The target was the activation domain of a vitamin B12-dependent methionine synthase, and the binder was a helical miniprotein of 69 residues.

Target sequence: MERNFVNSIDIDKKEVLRYLEYNGQHIDEKLDYIIDECIKITKEKINPRYTLGVYSILKEKIDNSYQIKFKDSNISIKSKDLCKLLDSCRQCIVLSTTLGIDIEKQIKINSYSNLTKSIIIDACATTAIEEFCDILQRNIEEKLRKEGKYITNRYSPGYGDLPIHINEDIINLLNTSKKIGLTITKDKIMIPRKSVIAIIGITENKKTYKQKSCLECSNYNTCKYKKEGDNYGCKRIHKK

Starting binder: MESEEEAEELAREILKLLKKKGKDTPEEVGRVKRLYFAALLGLAGDEEEREEAKEAYELLKEYKERLKQ

Modelled complex:
């Protein structure tokens, strides 16, 4: 049915430290051991699951407003940033991912008994969900390339001018509650919290298939998670 | 601030107070956790790192005082 991605998800300690806002401070043997322990706990408690759909899209400009409409559905998304991302695309992938509820329980349980472990496990889980998305994106890219197709970067609701309420529309569209146990509160908080919803464009235009780096990010100067040079530290696009 | 236990106790106090006042947003909780972790990182280090830990601990104390207003 679904692949077991736990063995494929590499929780890179350098990425964990980056999410902890590590700035080169000394890490003694006690703390280093705790980080390794938290990585192990995280790998034991995550249950990575995903679902996706492929949709034909129409791009419309109405009264200086830019929107994307999904064919054969009620979804219409007003976003200039998303329209720019999908400029050369006739289709998109709507991707939903989650690590499940067990890791969230671990973060909460440790908040009462060991705040350091709670913080580190949280960073480990963030590293894990981002790596899971990267794995899925690479797999999708490989399959589409065999069909002469390319993909854009992924882009999530809540970044740039893409409204956060689109998460709820996608949850309903993909039936994520039933398929992967992903739902949303009335305050628009995803449950489980270690979950990602993203839109990825599909195009036949090779120019949109590019390596990205933090230097190209509009948030480069203010981003706490940036990487130097041609490296890429996150998948955010046009955060406001 | 002299020990990991002192920093942890202070951070827990602040988190409890945030929850009691209904101000435990992800942003505020995250700030407390980051300051606690910065204090923790510096305690095992050299003099410069210990000064950074002290600074983070003082910021936690200032945050607690501001929260009580």
């Amino acid at each position: 049915m679904e692949r077991n991605f736990v063995n494929s998800i590499d929780i890179d300690k350098k990425e964990v430290l980056r999410y902890l806002e590590y700035n080169g401070q000394h890490i003694d043997e006690k703390l280093d051991y705790i980080i390794d322990e938290c990585i192990k706990i995280t790998k034991e408690k995550i249950n990575p699951r995903y679902t996706l759909g492929v949709y034909s899209i129409l791009k419309e400009k109405i009264d200086n407003s830019y929107q994307i409409k999904f064919k054969d559905s009620n979804i219409s998304i007003k976003s200039k940033d998303l329209c720019k991302l999908l400029d050369s695309c006739r289709q998109c992938i709507v991707l939903s991912t989650t690590l499940g509820i067990d890791i969230e329980k671990q973060i909460k349980i440790n908040s009462y008994s060991n705040l350091t472990k709670s913080i580190i496990i949280d960073a480990c889980a963030t590293t894990a969900i981002e790596e899971f998305c990267d794995i899925l994106q690479r797999n999708i890219e490989e399959k589409l390339r065999k069909e002469g197709k390319y993909i854009t970067n992924r882009y999530s609701p809540g970044y740039g001018d893409l409204p956060i309420h689109i998460n709820e529309d996608i949850i309903n569209l993909l039936n994520t509650s039933k398929k992967i146990g992903l739902t949303i509160t009335k305050d628009k908080i995803m449950i489980p919290r270690k979950s990602v919803i993203a839109i990825i464009g599909i195009t036949e235009n090779k120019k949109t298939y590019k390596q990205k780096s933090c230097l190209e990010c509009s948030n480069y100067n203010t981003c706490k998670y940036k990487k130097e040079g041609d490296n890429y530290g996150c998948k955010r696009i046009h955060k406001k | 601030m002299e020990s990991e236990e002192e920093a942890e106790e202070l951070a827990r106090e602040i988190l409890k107070l945030l929850k009691k006042k209904g101000k435990d947003t992800p942003e505020e909780v995250g700030r407390v956790k980051r300051l606690y972790f910065a204090a923790l990182l510096g305690l095992a280090g050299d003099e410069e790192e210990r000064e950074e830990a002290k600074e983070a601990y003082e910021l936690l104390k200032e945050y607690k005082e501001r929260l009580k207003q």

The site combined a largely nonpolar helical surface (target Leu20, Leu31, Leu115, Thr116 and Ile119) with a polar loop spanning target Glu21 to Asp28. The binder's second helix lay across it, flanked by the first and third. All structures and binding outcomes here came from computation, not experiment. Each mutant was built on the working design, the best found up to that point, and compared with it.

## Mutant 1: position 45

With histidine in place of Gly45, the binder was predicted to bind less strongly. This loop position went from grazing target His26 to packing against it, but binder Leu15 lost target Leu115 and binder Glu49 lost target Gln25. The larger side chain may have shifted the binder at the expense of other contacts.

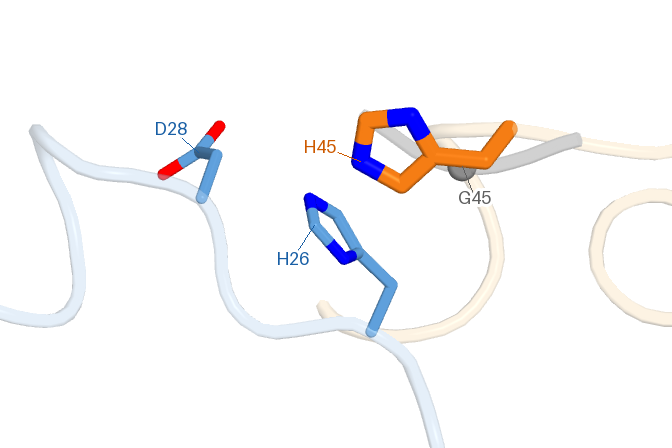
Histidine in place of Gly45 near target His26 and Asp28, with the old residue gray, the new one orange and target residues blue. These views use one predicted model apiece and draw its polar contacts as dashes; some don't hold up in repeat predictions, and the text doesn't count them.

## Mutant 2: positions 33 and 41

Carrying isoleucine in place of Lys33 and glutamine in place of Leu41, the binder fell far below the working design in predicted binding. On the second helix, the lysine had rested on target Leu115 and Ile119, and the leucine on target Gln25. The mutant could not be placed reliably, and neither mutation could be blamed individually.

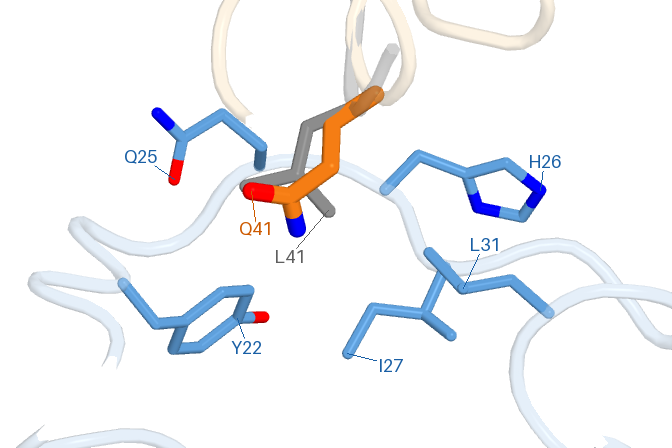
Glutamine in place of Leu41, overlaid on the earlier pose, with target Tyr22, Gln25, His26 and Leu31.

## Mutant 3: position 40

Tyrosine in place of Leu40 left predicted binding about the same. The ring kept the contact with target Thr116 and also reached target Leu31, while binder Leu15 and Leu41 lost their packing. Gains and losses may have cancelled, and the leucine was retained.

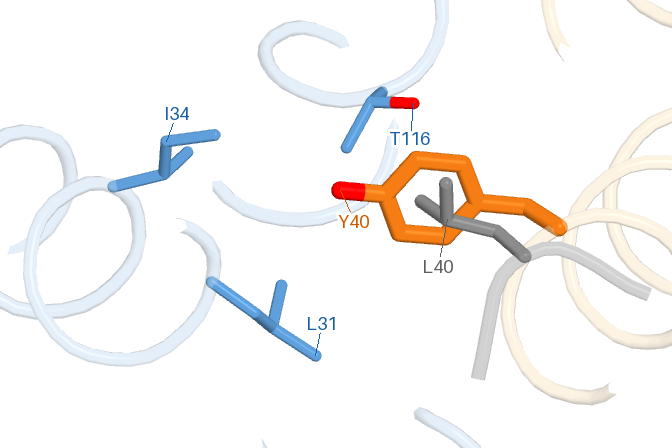
Tyrosine in place of Leu40, with target Leu31, Ile34 and Thr116.

## Mutant 4: position 33

Given arginine in place of Lys33, the binder was expected to bind about as strongly. Arginine kept the packing on target Ile119, hydrogen-bonded to the side chain and backbone of target Ser118, and formed a salt bridge with target Asp122. Both this residue and binder Leu15 lost target Leu115, perhaps offsetting those gains. The mutation was not carried forward.

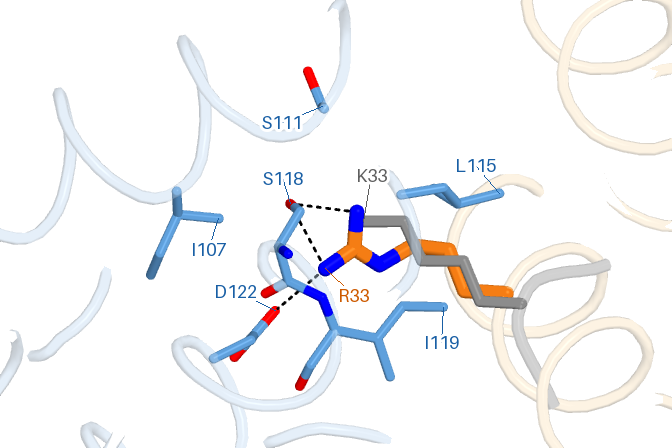
Arginine in place of Lys33, with target Leu115, Ser118, Ile119 and Asp122.

## Mutant 5: position 41

With serine in place of Leu41, the binder underperformed the working design in the model. Leucine had packed against target Gln25, whereas serine only skimmed target Gln25, His26 and Leu31. The small polar side chain probably left this space underfilled, despite a new salt bridge from binder Lys33 to target Asp122.

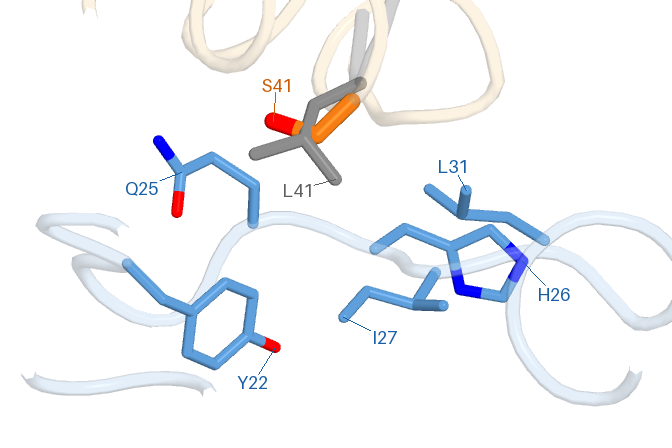
Serine in place of Leu41, with target Gln25, His26 and Leu31.

## Mutant 6: position 49

Leucine in place of Glu49 diminished predicted binding. The glutamate, on the third helix, had lain against target Gln25, and the mutant had no dependable pose. A polar side chain may suit this loop, which offers several hydrogen-bonding groups.

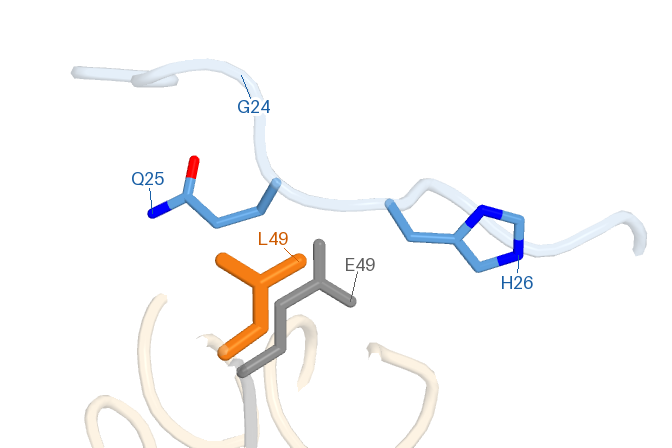
Leucine in place of Glu49, overlaid on the earlier pose, with target Gly24, Gln25 and His26.

## Mutant 7: position 41

With tyrosine in place of Leu41, the binder was predicted to bind more weakly, and its placement became uncertain. Together with the serine result, this suggested that the space beside target Gln25 suited a medium-sized nonpolar residue.

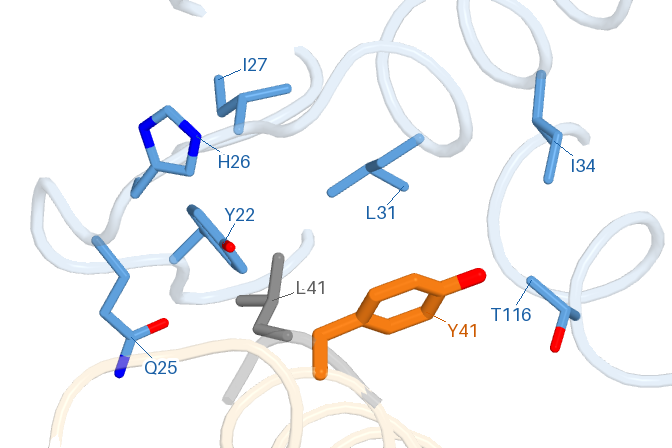
Tyrosine in place of Leu41, with target Tyr22, Gln25, His26 and Leu31.

## Mutant 8: position 12

With isoleucine in place of Arg12, the binder was predicted to outbind the working design by a wide margin. From the first helix, arginine had hydrogen-bonded to the backbone of target Tyr112 and Ser113. Isoleucine instead packed on target Tyr112 and Leu115, and binder Lys16 also settled against that tyrosine. Covering these nonpolar side chains was probably worth more than hydrogen bonds that compete with water. This mutant became the working design.

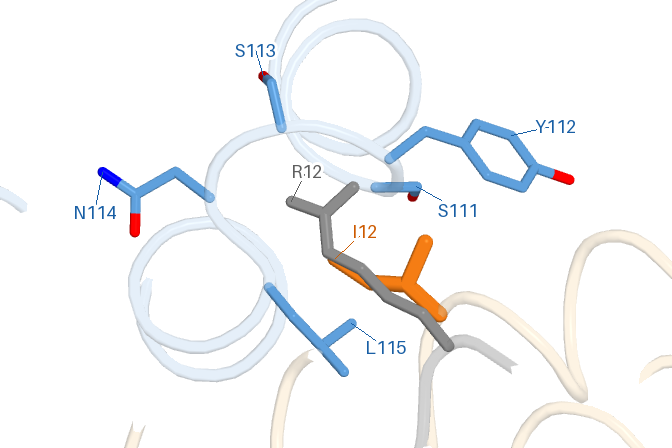
Isoleucine in place of Arg12, with target Tyr112, Ser113 and Leu115.

## Mutant 9: position 44

Aspartate in place of Ala44 roughly preserved computed binding. The alanine had only brushed target His26, while aspartate brought a negative charge close to target Asp28. The loop may have been exposed enough for water to screen the repulsion. Alanine was kept.

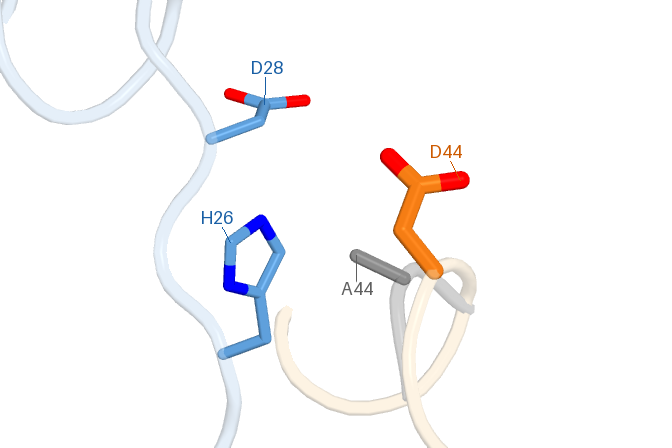
Aspartate in place of Ala44, with target His26 and Asp28.

## Mutant 10: position 4

Given asparagine in place of Glu4, the binder was expected to bind about as well. A salt bridge with target Lys30 disappeared, and asparagine found no lasting partner. This ion pair near the binder's N-terminus apparently contributed little. The working design was unchanged.

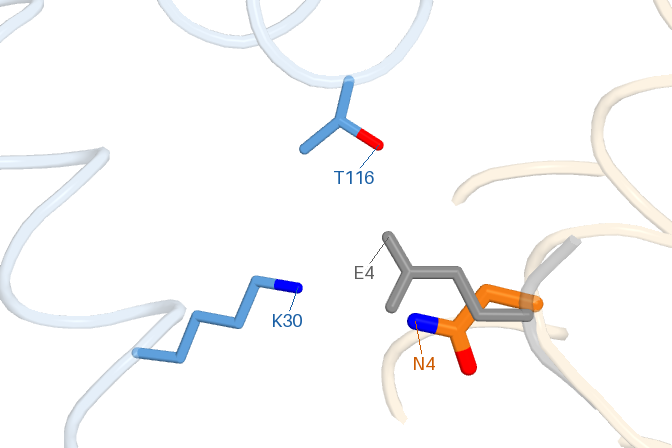
Asparagine in place of Glu4, with target Lys30 and Thr116.

## Mutant 11: position 36

With glutamate in place of Tyr36, the binder trailed far behind the working design in predicted binding and had no reliable pose. The tyrosine, on the second helix, had covered target Leu115, Thr116 and Ile119 and hydrogen-bonded to the threonine. A charged group was probably a poor substitute for a ring on this mostly nonpolar patch.

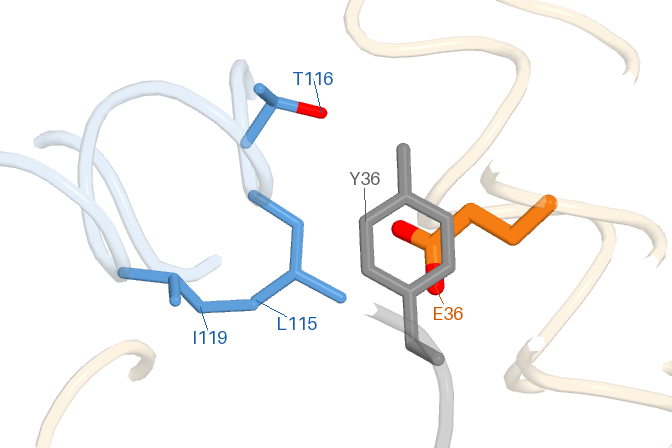
Glutamate in place of Tyr36, overlaid on the earlier pose, with target Leu115, Thr116 and Ile119.

## Mutant 12: positions 8 and 37

Arginine in place of Glu8, together with methionine in place of Phe37, enhanced predicted binding. Glutamate had packed on target Leu115 and hydrogen-bonded to its backbone, whereas arginine made only glancing contact. Phenylalanine had met target Leu20, Ile119 and Ile120, of which methionine kept only Ile119.

Elsewhere, binder Ala44 gained packing on target Asp28 and binder Glu49 bonded to the backbone of target His26, while binder Pro26 left target Ile189 and binder Lys33 left target Leu115. The local losses did not explain the improvement, which may have reflected better seating against the loop. Neither mutation was tested alone, and both were carried forward.

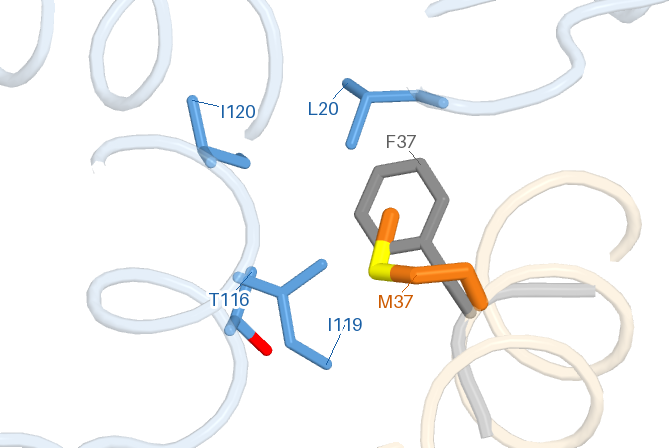
Methionine in place of Phe37, with target Leu20, Thr116, Ile119 and Ile120.

## Mutant 13: position 33

With arginine in place of Lys33, the binder was predicted to bind more strongly. Lysine now rested only on target Ile119. Arginine kept that contact, packed against target Ser118, hydrogen-bonded to its side chain and backbone, and paired with target Asp122. Binder Met37 also reached target Leu20.

Unlike in mutant 4, no packing on target Leu115 was sacrificed, which may explain why the same mutation helped in this background. It joined the working design.

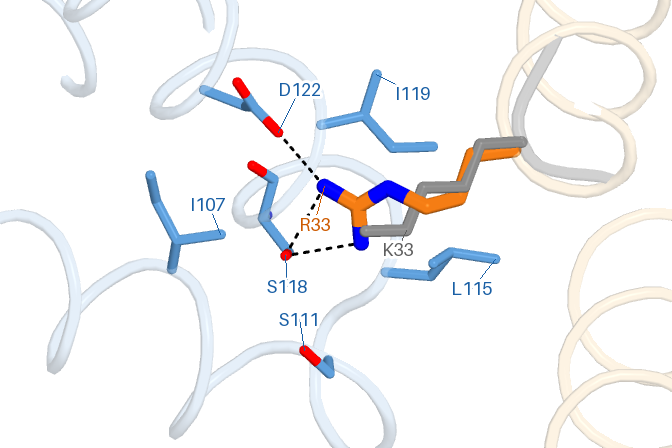
Arginine in place of Lys33, with target Ser118, Ile119 and Asp122.

## Mutant 14: positions 26 and 36

Carrying leucine in place of Pro26 and lysine in place of Tyr36, the binder greatly underperformed the working design in the model, with no trustworthy placement. The proline, early in the second helix, had regained its contact with target Ile189, and the tyrosine had spanned target Leu115, Thr116 and Ile119. The result fit a need for the ring, as in mutant 11, although the two mutations were not separated.

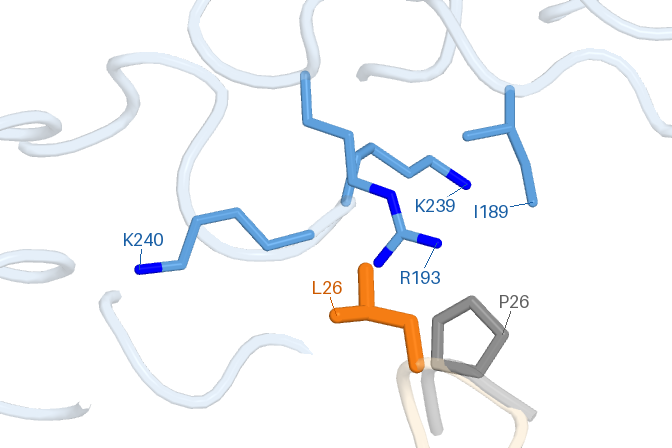
Leucine in place of Pro26, overlaid on the earlier pose, with target Ile189 and Arg193.

## Mutant 15: positions 11 and 16

Tyrosine in place of Ala11, combined with leucine in place of Lys16, sharply reduced predicted binding and left the pose unresolved. On the first helix, the alanine had just reached target Leu115 and the lysine had lain against target Tyr112. Crowding by the new ring or loss of the lysine's contact could have been responsible.

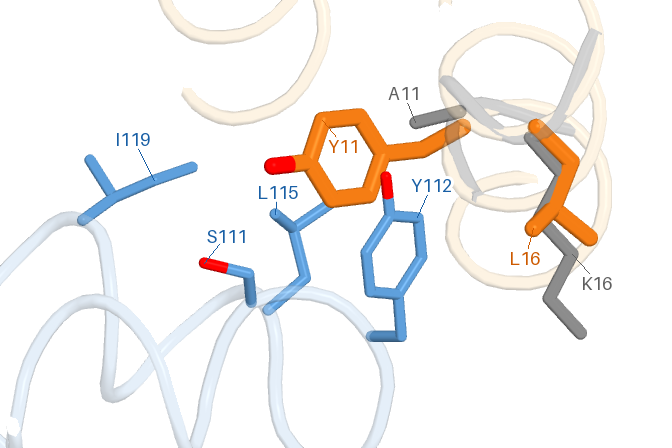
Tyrosine in place of Ala11 and leucine in place of Lys16, overlaid on the earlier pose, with target Tyr112 and Leu115.

## Mutant 16: position 34

Given aspartate in place of Arg34, the binder was expected to bind far less strongly. Arginine had packed against target Glu21 and formed a salt bridge with it, despite the nearby positive charge of target Lys224. Aspartate paired with that lysine but faced the glutamate's negative charge, and binder Ala44 lost target Asp28. Target Glu21 thus seemed the more valuable partner.

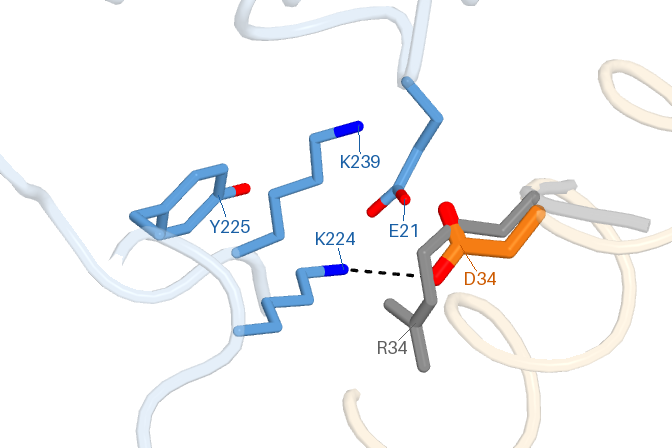
Aspartate in place of Arg34, with target Glu21 and Lys224.

## Final design and target preferences

Mutant 13 was the best overall, with a confidently modelled interface and far stronger predicted binding than the starting binder. It carried arginine in place of Glu8, isoleucine in place of Arg12, arginine in place of Lys33 and methionine in place of Phe37.

Final binder: MESEEEARELAIEILKLLKKKGKDTPEEVGRVRRLYMAALLGLAGDEEEREEAKEAYELLKEYKERLKQ

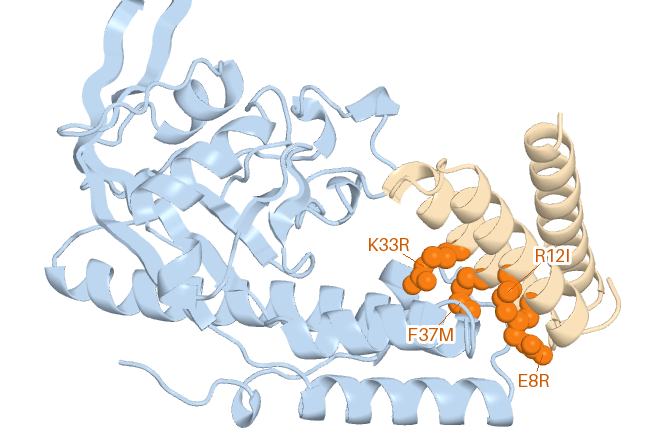
The final complex, with the target pale blue, the binder pale orange and side chains that differ from the start as orange spheres.

The predictions favored nonpolar coverage of the target's helical patch: isoleucine at binder position 12 against target Tyr112 and Leu115, and tyrosine at 36 across target Leu115, Thr116 and Ile119. Methionine at 37 and arginine at 8 were supported only as a pair. Around that patch, the models favored arginine at 34 for target Glu21 and, in the later background, arginine at 33 for target Ser118 and Asp122. Against target Gln25, they preferred leucine at 41 and glutamate at 49.

Binder positions 4, 40 and 44 tolerated the one substitution tried at each. The predictions argued against a charge at 36, an acid at 34, a much smaller or larger polar residue at 41, leucine at 49 and histidine at 45.